# Building a Binder for a Glycolipid-Binding Domain, One Design at a Time

Our target is a glycolipid-binding domain-containing protein from Rhodobacterales.

Target sequence: MTTHPSVTAHWRRLDRAGTDRCTLSRLDNGWMLVGHAAWDEGALDYCVRCGPEWATLSGDVTGTYRDAQIGLSIQRTPGGWSVNGTPQPEAEDHTDLDLGFTPATNLLPLRRLPRSLTAPVTAPAAWLVPEMTHLKTLSQIYSGTGSTVTYAAPSVGYAADLTVHPSGFVTHYPGLWEGWVDD

Starting binder, our first baseline: MLSEEEIEEHIERHEKFLREKFPELLKDSKANVVGDYGPRIYLVFDFDDGYLLVEFNKKTGRVRFKLIREAR

Computed backbone of the complex, before any changes:
Amino acid sequence: MTTHPSVTAHWRRLDRAGTDRCTLSRLDNGWMLVGHAAWDEGALDYCVRCGPEWATLSGDVTGTYRDAQIGLSIQRTPGGWSVNGTPQPEAEDHTDLDLGFTPATNLLPLRRLPRSLTAPVTAPAAWLVPEMTHLKTLSQIYSGTGSTVTYAAPSVGYAADLTVHPSGFVTHYPGLWEGWVDD
Amino acid sequence: MLSEEEIEEHIERHEKFLREKFPELLKDSKANVVGDYGPRIYLVFDFDDGYLLVEFNKKTGRVRFKLIREAR
């Protein structure tokens, strides 16, 4: 068995029945996440492209959610973000996209930030709200090293120690997701 | 049922077609495999302000593609 240039993670949800799968691939001009999440409320395909230093460039979300077809074209713009061409001022100009419905996008700040965080680091995200209607700021705080990262998102009342695979994929998101990474 | 060799040939022919359809966008890019899930393979050609996502279905031979442009 040989090591592939891309890395695939798989998850099951802990709060309800559901699965997620995402592949991280190197591109000529950066990195890409390509994934699929399925649960009782939706079945969504997602793509996130970022530059070589992990800054998000774009996202795409398509599929079904709460009995409706959705299609979101998410763009990093100068000084901000847009969704389907509409500016997203509540998302400010943060570096990372957080899709919310998947643990996959936490890889982005985990790969961008230093591997050893001796003090807590604030890394707010442009966050797709659970209604999937717009992006807003999600305050996020990371600390710790290696395979265990202390994570907090105070505005949504969440804090936990995440287990992080060397690829940057989270493999245990307490209360929310549990997963593994293919060899 | 397509063999591994038939799949590779089919992908190569569609890559040639896509390069003829988008010559300016794809002239300096290569196909990158970004997913291989059951019957479907996903390829990406990336360029400065976007990418072309290609879905190839190994069972049916069907190809779909989507051009994503990014703000610069």

Every structure here is computed, and every verdict on binding is a structure prediction model's estimate of the interface; nothing is measured, so whether any of these designs really binds is unknown.

## Strand 1 and the far end of the chain

We begin with N32F + R64K. When this pair is introduced, the complex with the target is predicted to be weaker. Binder residue 32 sits on strand 1, where the asparagine rests against the target's L27. Phenylalanine covers more, touching T2, H4, L27 and D28. Residue 64, on strand 4, has no steady contact with the target before or after. Nearby, D46 gains a salt bridge to the target's R49, but V44 lets go of L27. That lost apolar contact may contribute, though the contacts don't really explain the drop. The baseline stays as it was.

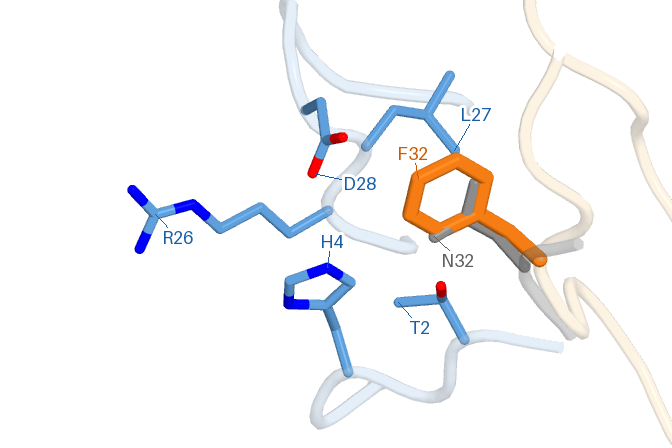
Binder mutation N32F, with the old side chain in gray, the new one in orange, and target residues T2, H4, R26, L27 and D28 in blue. Only one of the repeated predictions is pictured each time, with dashes for its possible hydrogen bonds; the text goes by what most predictions agree on, which may be fewer bonds.

Next comes I68T + A71H. This variant is scored against the same baseline, and its predicted binding is judged far worse. I68, on strand 4, only grazes the target's S58, D60 and Q75, and threonine does the same. At the chain's end, A71 offers a backbone hydrogen bond to Q75; histidine gives that up and rests on T77 and P78 instead. Elsewhere, the binder's E55 now lies close to the target's D45, and two like charges there probably don't help. With two mutations together, we can't assign the blame. Neither is kept.

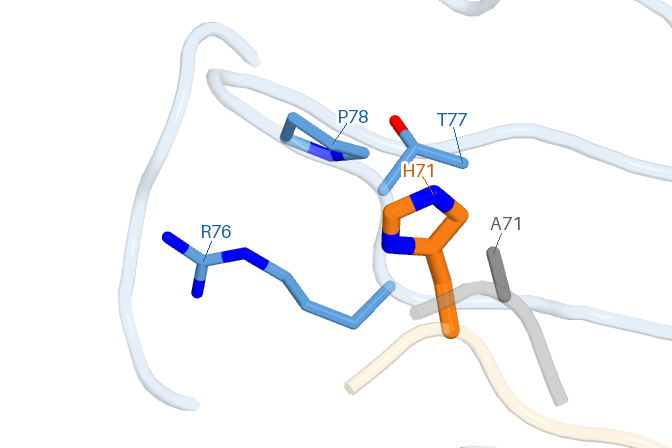
Binder mutation A71H beside target residues R76, T77 and P78.

Now V34Q + Y51L. The modeled complex suggests that this pair, versus the baseline, loosens binding to the target by a large margin. The binder's V34, on strand 1, lies against the target's S25 and its V34. Y51, on strand 3, covers M32 and R49. The model can't place this variant with any certainty, so we have no new contacts to compare. A plausible reason is that glutamine brings polarity to a spot where valine meets valine, but Y51L also removes an aromatic ring. The baseline is unchanged.

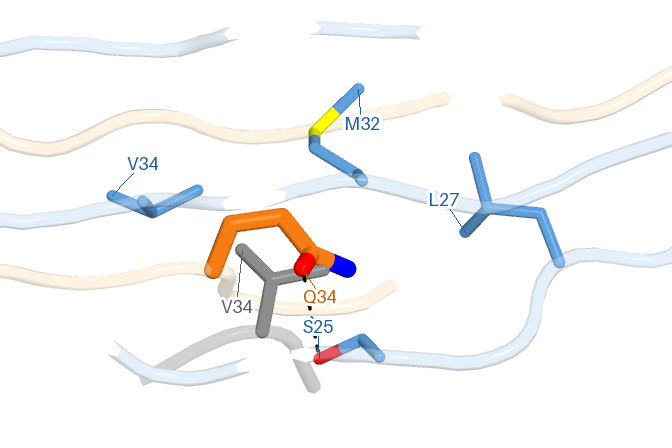
Binder mutation V34Q near target residues S25, L27, M32 and V34.

The next design carries four mutations: N32K + V33Y + G50E + I68W. When they are introduced, the complex with the target is predicted to be far weaker. We've met N32 and I68. V33, on strand 1, makes only light contact with the target's S25, while G50, on strand 3, gives a backbone hydrogen bond to R49. Again the model offers no trustworthy placement. Glutamate's charge ought to suit R49, so charge is an unlikely culprit there; bulk may be the trouble, since tyrosine, glutamate and tryptophan are all larger than what they replace. We go back to the same baseline.

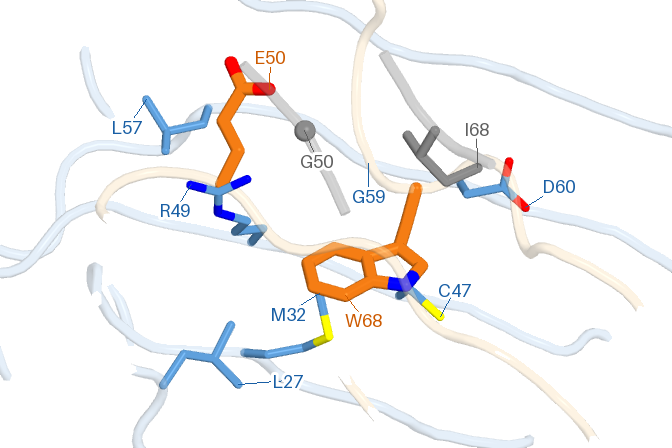
Binder mutations I68W and G50E, laid onto the earlier design's pose, near target residues L27, M32, C47, R49, L57, G59 and D60.

A71H returns, now with a different partner: A31L + A71H. This variant is scored against the baseline, and its predicted binding is judged better. Residue 31, on strand 1, has no steady contact with the target either way. H71 again trades the backbone bond to Q75 for contact with T77 and P78. Some contacts disappear: V44 from L27, D46 from D28, and E70 from the side of R49. The larger histidine may earn its place by covering the chain's end, but A31L could matter too. Both mutations carry forward, and this is the new baseline.

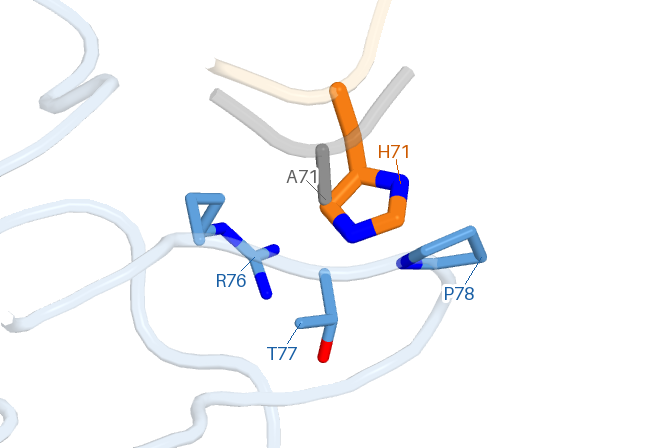
Binder mutation A71H beside target residues R76, T77 and P78.

On that baseline we try Y42F + I68T. The modeled complex suggests that this pair, versus the baseline, loosens binding to the target severely. Y42, on strand 2, lies against the target's V34, and phenylalanine would keep the ring while losing the hydroxyl. I68T is the same swap we saw beside A71H. The model has no reliable pose to show us. Since A71H has now done well without I68T, suspicion leans toward the threonine, perhaps because it is smaller and more polar than isoleucine. That's an inference, not an isolated test. Neither mutation is kept.

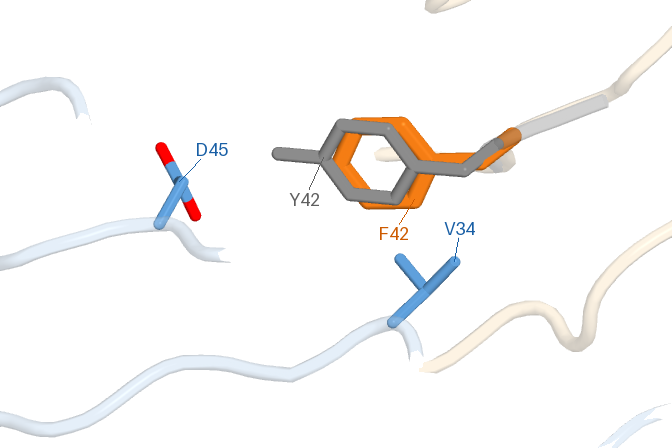
Binder mutation Y42F, laid onto the earlier design's pose, near target residues V34 and D45.

## Around the target's L27, D28 and N29

Here four mutations arrive together: N32F + Y37H + V44A + D48P. When they are introduced, the complex with the target is predicted to be tighter. F32 spreads over T2, H4, L27 and D28, just as it did beside R64K. H37, on strand 1, keeps its contact with R21 and its hydrogen bond to T23, but gives up the tyrosine's bonds to the backbone of T23 and V34. A44, on strand 2, still touches M32, and P48, in the following loop, now rests on N29. D46 also gains a salt bridge to R49. The broader apolar cover from F32 may help, but nothing here separates the four. All of them carry forward into a new baseline.

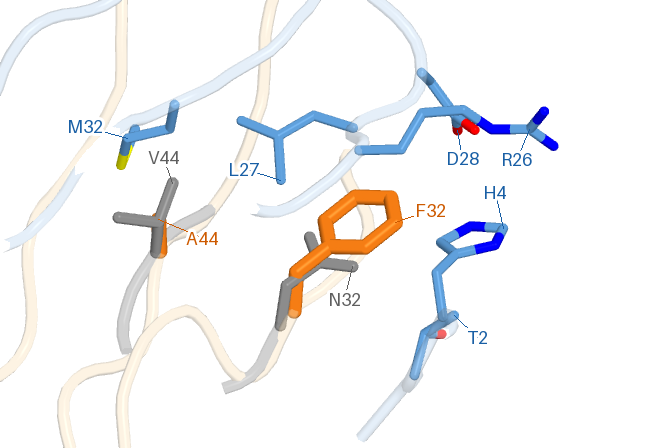
Binder mutations N32F and V44A near target residues T2, H4, R26, L27, D28 and M32.

The same region changes again with F32H + D46K + P48Q + L53E. This variant is scored against the new baseline, and its predicted binding is judged far worse. D46, on strand 2, is a busy residue: it hydrogen-bonds to N29 and to the backbone of D28 and N29, and it pairs with R49. L53, on strand 3, touches C47. No dependable pose comes back for the variant. The clearest suspect is D46K, which puts a positive charge where a negative one was meeting R49. Three other changes come with it, though. The baseline holds.

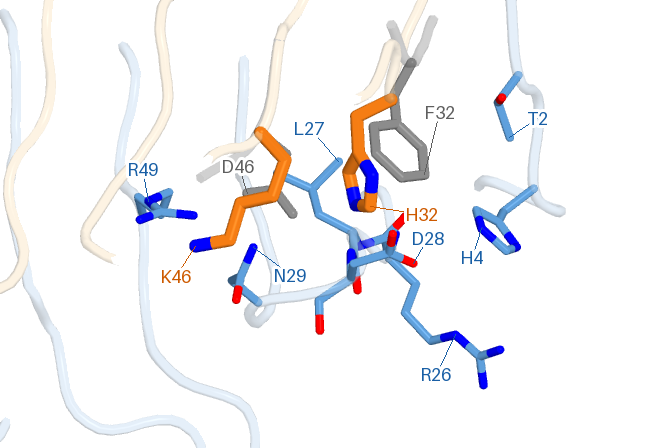
Binder mutations D46K and F32H, laid onto the earlier design's pose, near target residues T2, H4, R26, L27, D28, N29 and R49.

## The helix, Y42 and the outer loops

Now H14D + Y42F. The modeled complex suggests that this pair, versus the baseline, does not noticeably change binding to the target. Residue 14, on the helix, has no steady contact with the target before or after. F42 still lies on the target's V34, so the ring seems to matter more than the hydroxyl. Around them, R40 gains a salt bridge to D45 and H37 a backbone hydrogen bond to R21, while I11 and E15 lose their hold on M1. The baseline stays, with Y42 and H14 in place.

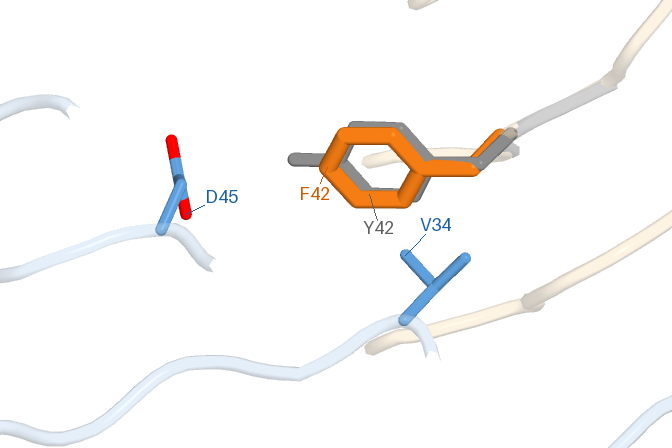
Binder mutation Y42F near target residues V34 and D45.

Then S3T + F22Y. When this pair is introduced, the complex with the target is predicted to be no different. Both residues sit in binder loops, without steady target contact in either version. The changes are also chemically small: each side chain keeps its general character, gaining a methyl group in one case and a hydroxyl in the other. With nothing touching the target, a flat result is what we'd expect. Neither mutation is adopted.

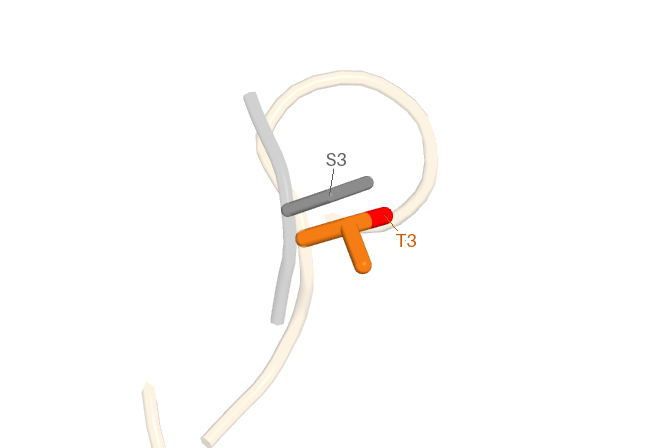
Binder mutation S3T, with no target residue close enough to be drawn.

## Strands 1 and 2 against the target's strands

Back to strand 1, with V34N + H37W. This variant is scored against the baseline, and its predicted binding is judged far worse. The binder's V34 now touches S25, M32 and V34 on the target, and H37 holds R21, V34 and T23. The model gives no convincing arrangement for the replacements. Asparagine, like the glutamine before it, puts a polar group against apolar neighbors, which may be costly. Tryptophan is also much bulkier than histidine, so the two effects stay tangled. The baseline remains.

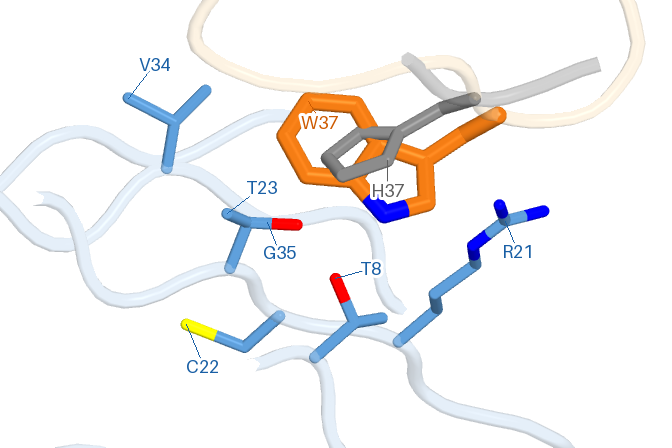
Binder mutation H37W near target residues T8, R21, C22, T23, V34 and G35.

The next design is V33N + H37R + A44V + D46E. The modeled complex suggests that this set, versus the baseline, loosens binding to the target by a wide margin. In the baseline, V33 touches M1 and T3 and shares a backbone-to-backbone hydrogen bond with T2. A44V simply restores the starting residue, and D46E keeps the negative charge while lengthening the side chain. There is no firm pose to read. One likely problem is H37R, which brings a positive charge up to the target's R21. The set is dropped.

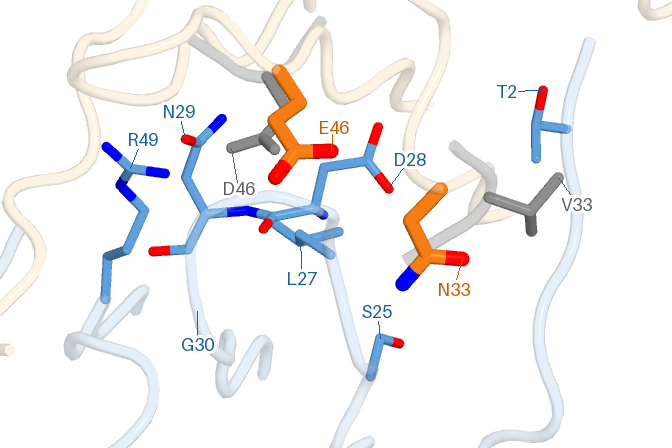
Binder mutations D46E and V33N, laid onto the earlier design's pose, near target residues T2, S25, L27, D28, N29, G30 and R49.

## E70, K30 and their charged partners

Now G38N + E70Q. When this pair is introduced, the complex with the target is predicted to be weaker. E70, near the chain's end, forms a salt bridge with R49, hydrogen-bonds to S58, and rests on L57 and S58. Glutamine keeps L57, bonding to its backbone, but loses R49 and S58. Being neutral, it can't replace the salt bridge, which probably accounts for some of the loss. G38, in a loop, barely reaches R21 in either version. We keep the baseline.

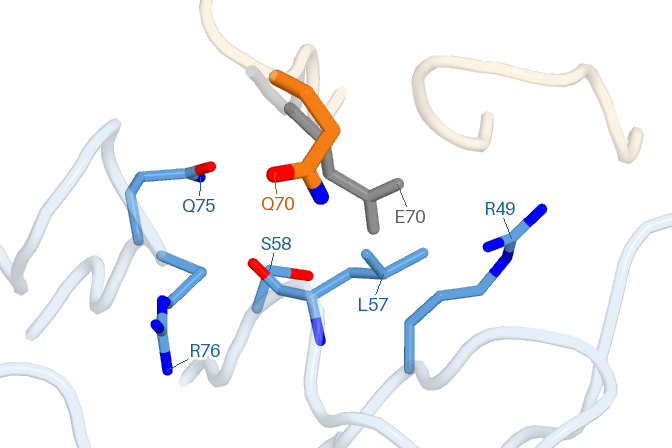
Binder mutation E70Q near target residues R49, L57, S58, Q75 and R76.

Next, I11L + K30Y + V34F + D46H. This variant is scored against the baseline, and its predicted binding is judged far worse. I11, on the helix, touches M1. K30, on strand 1, pairs with D28, while D46 pairs with R49. The model can't settle the new side chains. Tyrosine has no positive charge to offer D28, and histidine no negative charge to offer R49, so lost charge pairing is a fair guess. V34F stays apolar but is larger, and its share is unknown. Nothing carries forward.

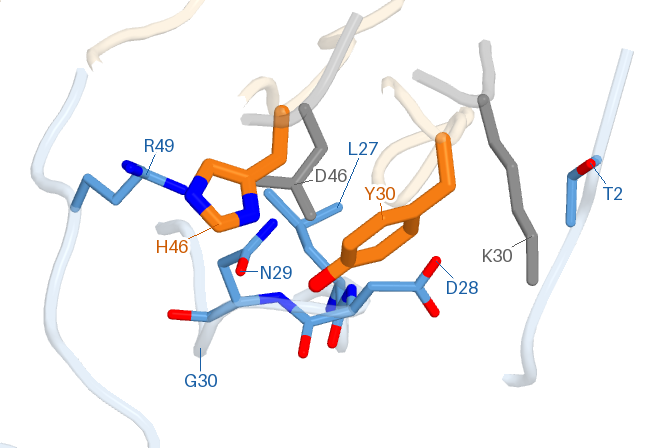
Binder mutations D46H and K30Y, laid onto the earlier design's pose, near target residues T2, L27, D28, N29, G30 and R49.

K30 changes again in E15L + K30T + H37G + P48D. The modeled complex suggests that this set, versus the baseline, loosens binding to the target heavily. This time we can see the contacts. T30 keeps a hydrogen bond to D28 but loses the salt bridge. L15 gives up a hydrogen bond to the backbone of M1, G37 barely reaches R21, and D48 pulls back from N29. R40 does gain a salt bridge to D45, yet that doesn't rescue the design. Shorter or less suitable side chains at several contacts may add up. The baseline stands.

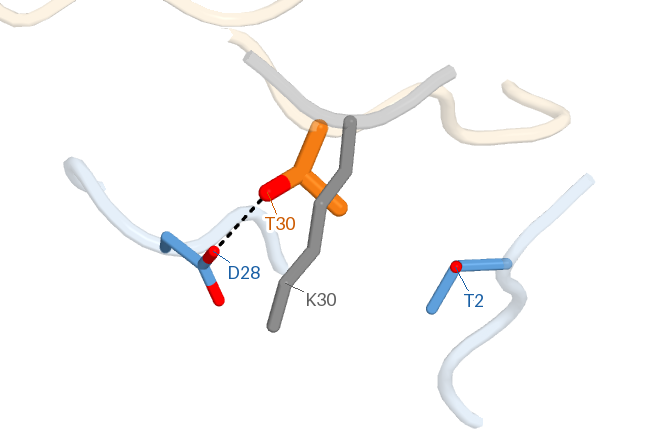
Binder mutation K30T near target residues T2 and D28.

Then G38D + E70V. When this pair is introduced, the complex with the target is predicted to be far weaker. Valine can neither pair with R49 nor hydrogen-bond to S58 through its side chain, a likely cost after what we saw with glutamine. Aspartate at 38 would sit near R21, where its charge looks suitable, but the model gives no reliable pose to test that. The pair is not kept.

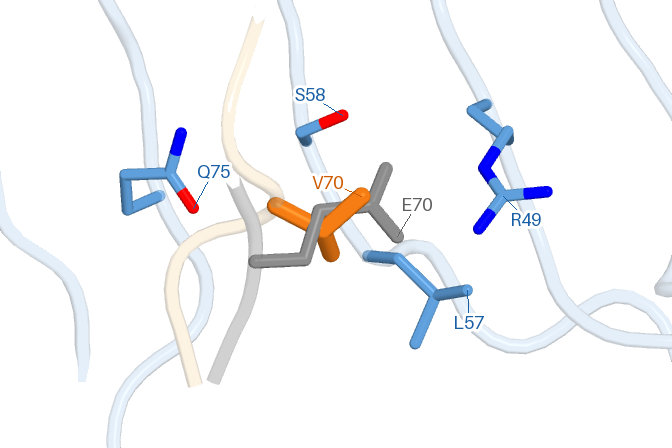
Binder mutation E70V, laid onto the earlier design's pose, near target residues R49, L57, S58 and Q75.

## The whole interface

The best design overall is the baseline set by N32F + Y37H + V44A + D48P, on top of A31L + A71H. Its binding is predicted to be far better than the starting design's.

Final binder sequence: MLSEEEIEEHIERHEKFLREKFPELLKDSKLFVVGDHGPRIYLAFDFPDGYLLVEFNKKTGRVRFKLIREHR

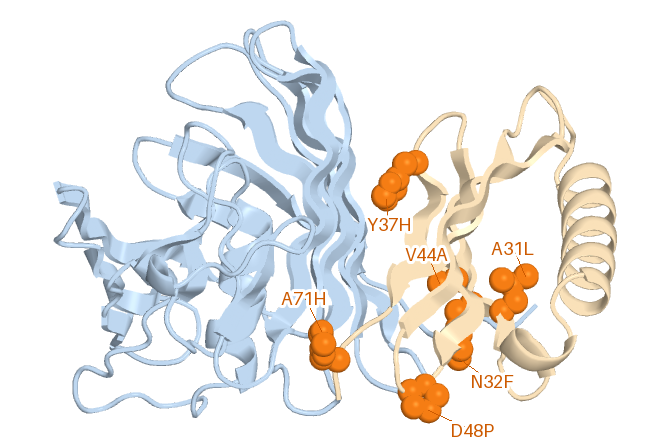
The whole final complex, with the target in pale blue, the binder in pale orange, and side chains that differ from the start as orange spheres.

So what does this target want? The predictions favor an apolar center on strand 1. Keep valine at 34: glutamine, asparagine and phenylalanine all appear in far weaker designs, though never alone. At 32, phenylalanine covers L27 and its neighbors, but it helps only in the four-mutation set and not beside R64K, so its value depends on context or company.

Around that center, match the target's charges. The predictions favor lysine at 30 facing D28, aspartate at 46 facing R49 and N29, and glutamate at 70 facing R49 and S58. Every replacement tried at these positions comes with a weaker prediction, always with other mutations alongside. D46E warns that the right charge may not be enough.

At 37, histidine is the safer choice over tryptophan, arginine or glycine. At 42, an aromatic ring on the target's V34 seems sufficient. Leave I68 alone, since threonine and tryptophan there both appear only in far weaker designs. Histidine at 71 looks useful, but its success came with A31L. And don't expect much from places that never touch the target, such as residues 3 and 22: the changes tried there leave the prediction where it was.